# Antibody Fv variants against a Bacillota MmcQ/YjbR family DNA-binding protein

Target sequence: MNKKELAAHCLTQTGAREDYPFGPDPLVMKVASKMFALISDEGGFDNIALKCEPETAYLLRQQYAAVKPGYHLNKQHWNTVVMDGTVPDEEIRAMIDHSYALVARKLTRAEKQSLGL

Starting Fv, with each chain numbered sequentially: VH: EVQLVQSGAEVKKPGASVKVSCKASGYTSTFSILHWVRQAPGQGLEWIGGIRGNPGKTKYRQKFQGRVTMTADTSTSTVYMELSSLRSEDTAVYYCARLTLILRARGARLIDMVWGQGTLVTVSS VL: DVQVTQSPSSLSASVGDRVTITCRSSQSINKNSLFNYLSWYLHKPGKAPQLLIYETSNRASGVPDRFSGSGSGTDFTLTISSLQPEDFATYYCMQSRDIQLTFGQGTKVEIK

Here is the predicted structure of the unmutated complex.
């Protein structure tokens, strides 16, 4: 998947929106005020940082060389996935869905109601 | 579509060592956790040890501590188990098994365990 | 170290029977995690073991829904709701704790 395809999948999530809080890179995907994905091409490859349960995050890093601790993020809860072709696209989409679900679950009741969650 | 292919059967004398290989084939070369399990004739499954990560942390069942060494070669996607000071009770089929985490739609998760075909090690005088 | 005890060691059953196998661990599972969980395996001679149930109650891919797992704490159960001819095998429970695997001694399910 490339940056455009990653962003397109993120935007299928209810209430997902793009933002550039740090300038033109990374592209940040948010639900309400919370980040659930950061999409970048820094370092010569498209990559996406995603929230993940700590045990799942650790095992994914062991399973895929392209899955690394989140850069500038809480490394226990964030992975960076490098788009080097070694992680199947279906798995990348599942990782996006997982990140969104974790973040959306922690929204306030008011935020959930406002978004229809 | 990941397969684990083990080295062929071996016949050893008491006191010798054996080194069994387990090679991953398919599109992934990274191991999350790889286990070695054996079954002696008429016996149940017995865990020998496991290797995690790159380069791997190892943990061995206490009964094998000092006789077993597990190593990984990530360049060839191969894990090795070496068992030394062999005795007749080490006669068994030796399996490698790989734990794989798979994420599914809506972030659901699934554990899969892929097994090698087994390697018969016979220890006889 | 973790110790895992199965009951019974063997049983005889007919096709269509409901079969229940129990497993007790010396170490409690307060909640399943990727580093502390209980699984069930089927094993036939000459074949690699087959994962049936992971994390207490989740069926592995391709496992028929006649297989179900339950339990908590130290006590766990595998149930086969209607035994089929291909289900005559040896069944193992297994606890994984921080990459260490501990198998029960096995339960041989034989044709009556």

All structures and changes in binding described here are computational predictions, not measurements.

## The heavy-chain loops CDR-H1 and CDR-H3

Trial 1 changes heavy Thr30 to Ile and heavy Ile111 to Gly, and computed binding goes down. Thr30, in CDR-H1, only grazes target Gln63 and Tyr64, while Ile111, in CDR-H3, has no consistent contact. The variant cannot be placed reliably on the target. Losing a hydroxyl or loosening a loop with glycine could each matter, but their effects cannot be separated. The starting Fv remains the template, the best design so far and the basis for the next trial.

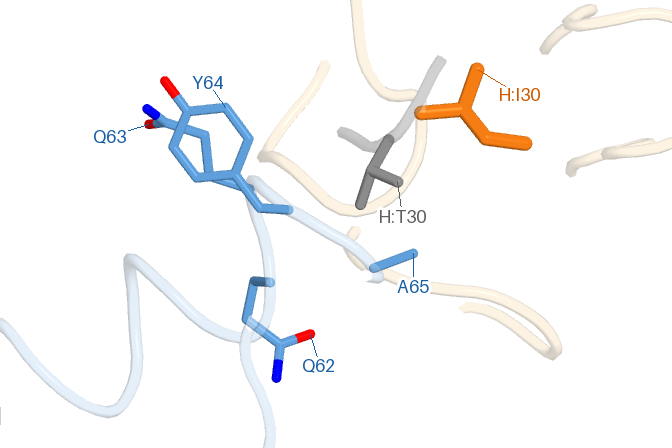
Heavy Thr30 to Ile, overlaid on the template's pose, with the old side chain in gray, the new one in orange and target Gln62, Gln63, Tyr64 and Ala65 in blue. Throughout, dashed lines are the polar contacts of just the one model drawn; only those that persist from model to model count as bonds in the text.

In trial 2, heavy Leu103 to Thr is expected to reduce affinity. This CDR-H3 leucine rests against Ala94 and Met95 on a target helix, and with threonine no dependable binding geometry emerges. A shorter, more polar side chain probably covers that nonpolar patch poorly.

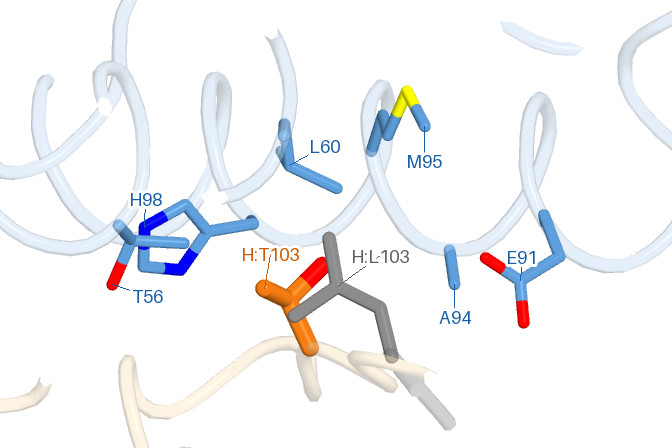
Heavy Leu103 to Thr, shown with target Ala94, Met95 and His98.

Trial 3, heavy Arg109 to Tyr in CDR-H3, is computed to be unfavorable. The arginine has no lasting contact with the target and the variant's placement is uncertain, so the contacts do not explain the loss. The template is unchanged.

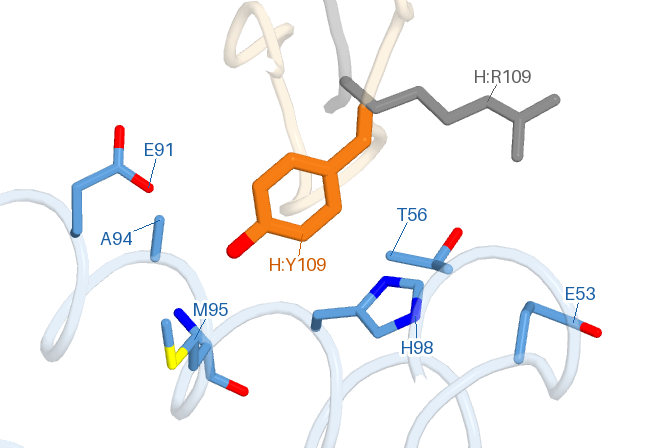
Heavy Arg109 to Tyr, with target Glu53, Thr56, Glu91 and His98 in view.

## CDR-H1 and CDR-H2 around target Leu59 and Gln63

With heavy Arg52 to Phe in trial 4, the modelled interaction gets much stronger. The CDR-H2 arginine merely brushes target Tyr58 and Gln62, whereas phenylalanine packs against target Leu59 and Gln62. A rigid, nonpolar ring plausibly suits this helix face better than a flexible, charged chain. This variant becomes the template.

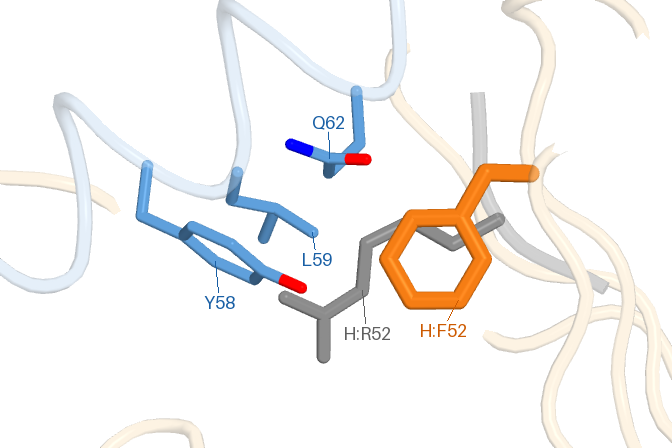
Heavy Arg52 to Phe beside target Tyr58, Leu59 and Gln62, with the earlier binder overlaid on the new pose.

Trial 5 changes heavy Ser29 to Phe and is predicted to be very harmful. The CDR-H1 serine makes only glancing contact with target Glu91, and the variant has no trustworthy pose. A bulky ring may disturb the loop or sit badly near the acidic side chain, though neither idea can be checked without a pose. Ser29 stays.

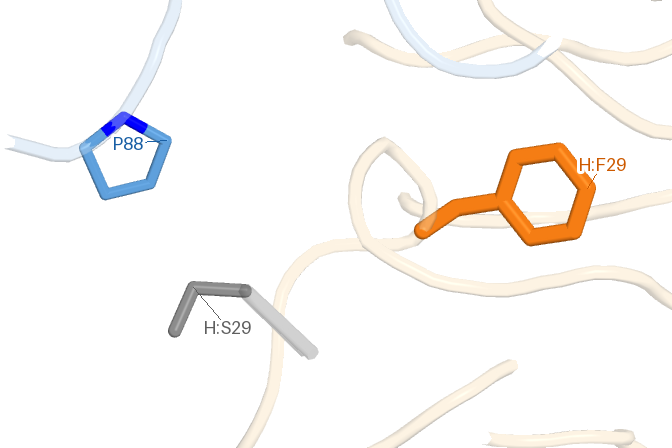
Heavy Ser29 to Phe near target Pro88, with the variant overlaid on the template's pose.

Heavy Ile33 to Leu, in trial 6, sends computed binding sharply down. Both side chains touch target Leu59 from CDR-H1, but the binder shifts. Heavy Leu99 now reaches target Leu59, and heavy Leu101 reaches target Thr56 and Leu60. Meanwhile heavy Phe31 loses target Leu60 and Gln63, and heavy Phe52 loses target Gln62. Moving one branch point thus appears to displace aromatic packing that the new contacts cannot replace. The template keeps Ile33.

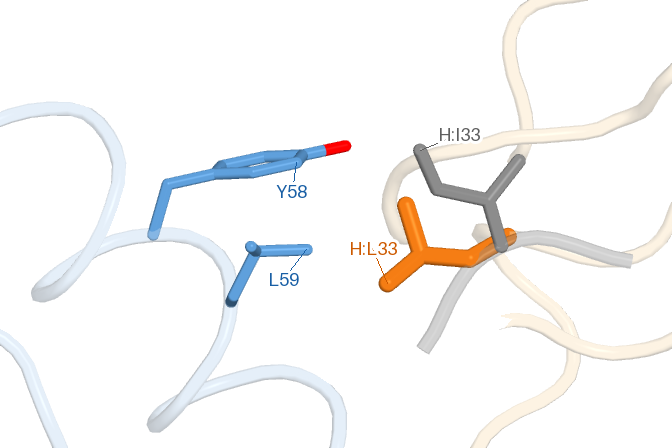
Heavy Ile33 to Leu by target Tyr58 and Leu59, with the earlier binder superimposed on the new pose.

In trial 7, heavy Phe31 to His is expected to reduce affinity greatly. Phenylalanine lies across target Leu59, Leu60 and Gln63, while histidine contacts target Tyr64 instead. A new backbone hydrogen bond from heavy Leu101 to target Gln63 and packing of light Leu34 against target Thr56 do not compensate. The smaller, polar ring is probably a poor partner for the two target leucines, and Phe31 is retained.

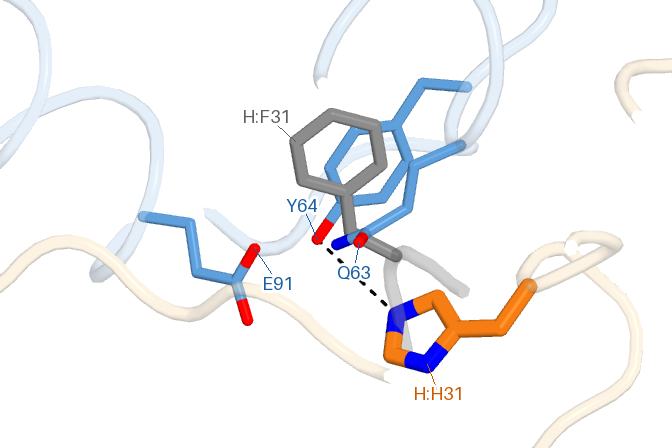
Heavy Phe31 to His with target Gln63, Tyr64 and Glu91, the earlier binder overlaid on the new pose.

Trial 8 changes heavy Asn54 to Arg, and the modelled interaction gets weaker. The CDR-H2 asparagine hydrogen-bonds to the backbone of target Arg61 and meets target Gln62 through both packing and a backbone-to-backbone bond. Arginine makes only a backbone-to-backbone bond with target Gln63. A compact amide seems to fit the end of this helix better than a long cation, and the replacement is dropped.

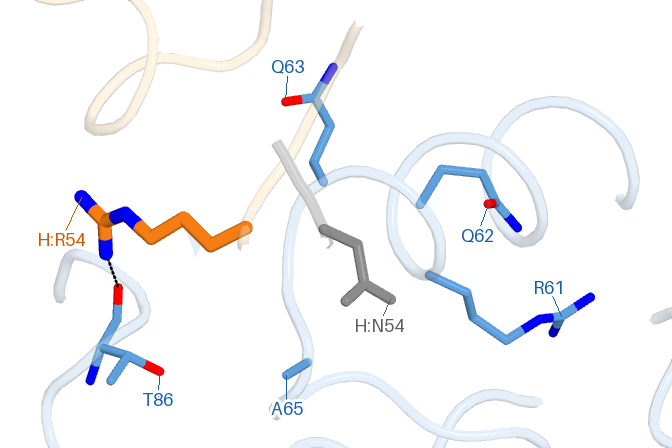
Heavy Asn54 to Arg among target Arg61, Gln62, Gln63 and Thr86.

## The heavy chain around target Leu59, Tyr64 and His98

Trial 9 pairs heavy Pro55 to Ser with heavy Ala105 to Pro, and computed binding goes up. In CDR-H2, Pro55 has no stable contact, whereas Ser55 hydrogen-bonds to the backbone of target Gln62, bonds backbone to backbone with target Gln63 and packs against target Tyr64. In CDR-H3, Pro105 keeps alanine's backbone hydrogen bond to target His98 but loses its packing with target Asp97.

Elsewhere, heavy Phe52 gains contact with target Gln63, and heavy Asn54 and Lys57 bond to the backbones of target Thr86 and Arg61, respectively. Serine offers a hydroxyl and a backbone NH that proline lacks, which may explain the gain, but proline could also help by stiffening CDR-H3. Neither can be credited alone, and both enter the template.

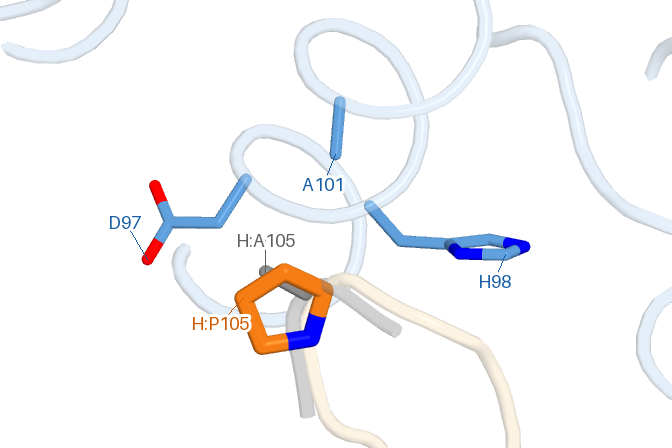
Heavy Ala105 to Pro next to target Asp97, His98 and Ala101.

Trial 10, heavy Gly53 to Tyr with heavy Leu103 to Gln, is computed to be strongly unfavorable. Position 53 keeps its backbone hydrogen bond to target Gln63. Leu103 covers target Ala94, Met95 and His98, but glutamine retains only the histidine. Other binder residues gain contacts with target Gln63 and His98, while heavy Asn54, Ser55 and Lys57 lose theirs with target Thr86, Tyr64 and Arg61, respectively. Lost nonpolar packing, a distorted CDR-H2 or both could be responsible. Neither replacement is kept.

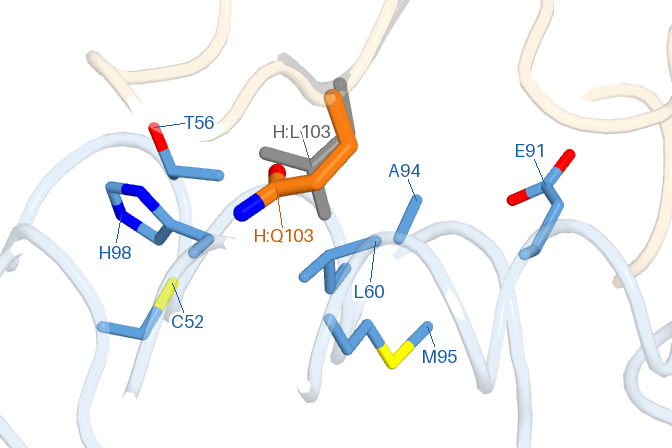
Heavy Leu103 to Gln, with target Leu60, Ala94, Met95 and His98 among the residues shown.

In trial 11, heavy Ile33 to Phe makes the modelled interaction much weaker. Isoleucine now touches target Leu59 only lightly, and phenylalanine finds no steady partner. Heavy Phe31 loses target Leu60, heavy Asn54 loses target Thr86 and heavy Ser55 loses target Tyr64, although contacts with target His98 and Glu55 appear elsewhere. Together with the leucine result, this suggests that isoleucine's shape positions the surrounding loops. It stays in the template.

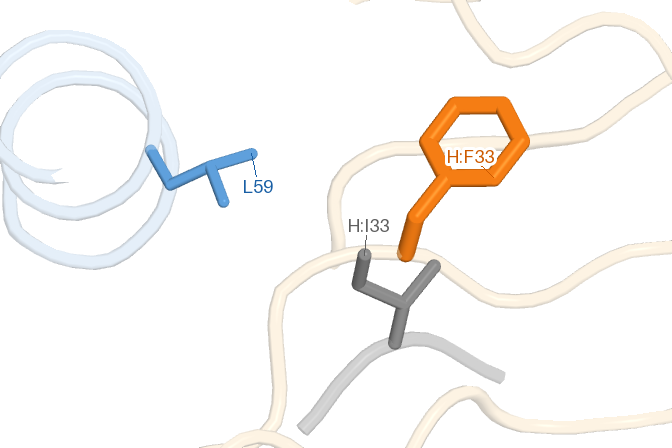
Heavy Ile33 to Phe, shown with target Leu59.

## Light-chain CDR-L1 along target Glu55, Tyr58 and Leu59

Trial 12 changes light Phe35 to Leu and is expected to enhance affinity. Either side chain lies against target Glu55, Tyr58 and Leu59, so the visible gains are elsewhere. Heavy Thr30 now packs against target Tyr64, heavy Phe31 reaches target Glu91, and the backbone of heavy Gly107 bonds to target His98. The smaller leucine may let the heavy chain settle more closely. The replacement is carried forward.

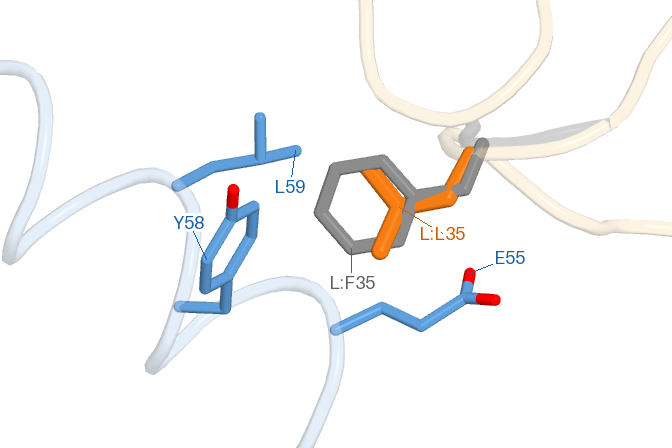
Light Phe35 to Leu against target Glu55, Tyr58 and Leu59.

Heavy Asn54 to Ser and light Leu35 to Phe, combined in trial 13, are predicted to be harmful. Serine preserves asparagine's packing with target Gln63 and Tyr64 but lacks its bond to the backbone of target Thr86. Light position 35 keeps the same partners, while heavy Phe31 loses target Glu91 and light Asp98 loses its hydrogen bond to target Tyr58. Undoing the previous trial probably accounts for at least part of the decline, leaving serine's own effect uncertain. The template stands.

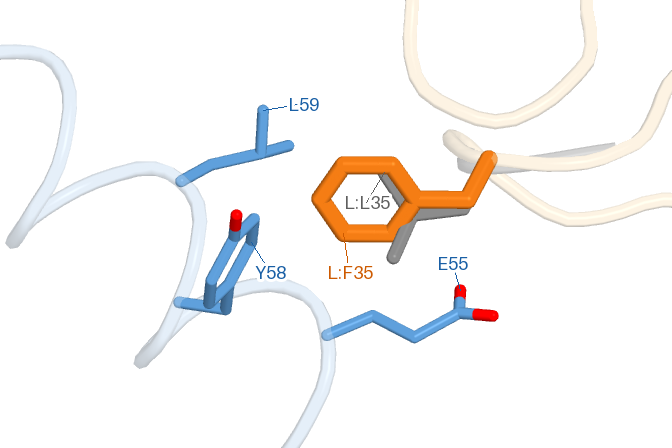
Light Leu35 to Phe alongside target Glu55, Tyr58 and Leu59.

## Heavy-chain contacts at target Met95 and Leu60

With heavy Leu103 to Arg in trial 14, computed binding falls steeply. Leucine's contacts with target Ala94, Met95 and His98 give way to a different pose, in which arginine packs against target Glu55 and forms a salt bridge with it. As with threonine and glutamine, the likely problem is polar chemistry at a largely nonpolar patch. A new salt bridge need not signal improvement when the binder has moved to make it. Leu103 stays.

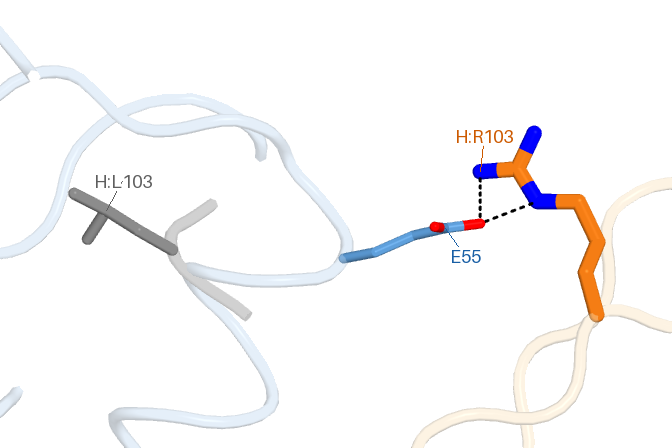
Heavy Leu103 to Arg with target Glu55, the earlier binder superimposed on the new pose.

Trial 15, heavy Phe31 to Tyr, is computed to be unfavorable. Tyrosine still covers target Leu59, Leu60 and Gln63 but loses target Glu91. Neighboring heavy Thr30 turns toward that glutamate, holding target Tyr64 only by a backbone hydrogen bond. Heavy Arg106 no longer sits near the like charge of target Arg105, yet this does not offset the loss. As the histidine variant also suggests, the site seems to prefer a wholly nonpolar ring, and the template keeps Phe31.

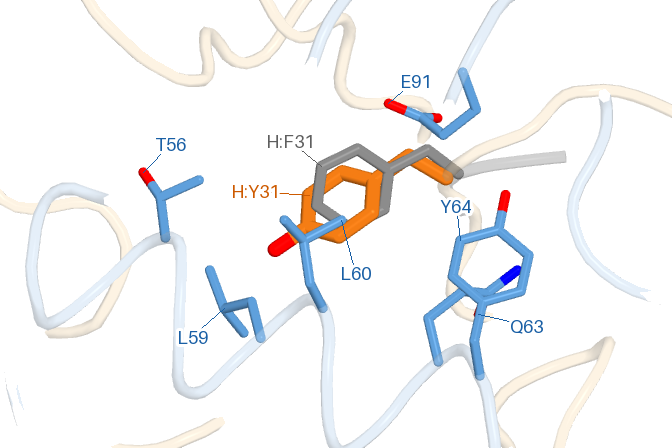
Heavy Phe31 to Tyr amid target Leu59, Leu60, Gln63, Tyr64 and Glu91.

## The whole interface

The best design is the template from trial 12, predicted to bind far more strongly than the start and modelled with a confident interface. It carries heavy Arg52 to Phe, heavy Pro55 to Ser, heavy Ala105 to Pro and light Phe35 to Leu.

Final Fv: VH: EVQLVQSGAEVKKPGASVKVSCKASGYTSTFSILHWVRQAPGQGLEWIGGIFGNSGKTKYRQKFQGRVTMTADTSTSTVYMELSSLRSEDTAVYYCARLTLILRPRGARLIDMVWGQGTLVTVSS VL: DVQVTQSPSSLSASVGDRVTITCRSSQSINKNSLLNYLSWYLHKPGKAPQLLIYETSNRASGVPDRFSGSGSGTDFTLTISSLQPEDFATYYCMQSRDIQLTFGQGTKVEIK

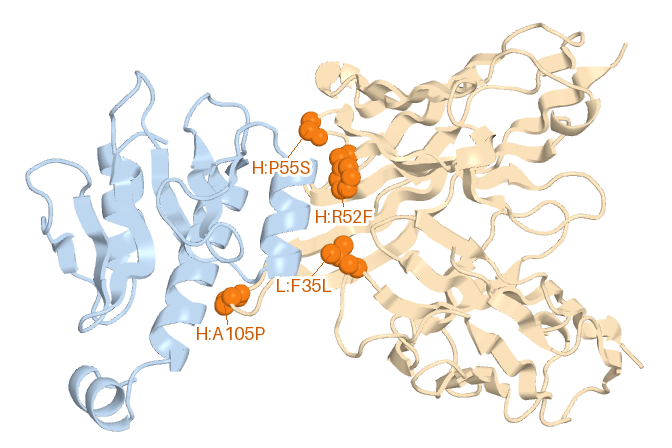
The final complex, with the target in pale blue, the binder in pale orange and side chains that differ from the start as orange spheres.

The predictions favor nonpolar side chains of suitable size on two helical stretches of the target. Heavy Phe31, heavy Phe52 and light Leu35 cover the stretch from target Glu55 to Gln63, while heavy Leu103 covers target Ala94, Met95 and His98.

Around this core they favor hydrogen bonds. Heavy Asn54, Ser55 and Lys57 engage the target backbone, heavy Thr30 meets target Gln63 and Tyr64, and the CDR-H3 backbone engages target His98 and Thr56. Light Ser33 and the light Leu34 backbone hold target Glu55, while light Asp98 and heavy Lys59 bond to target Tyr58.

The predictions disfavor added polarity at heavy positions 31 and 103, arginine at heavy 52 or 54, and an aromatic ring at heavy 29 or 109. They also favor keeping heavy Ile33, which has little direct contact but tolerates neither leucine nor phenylalanine.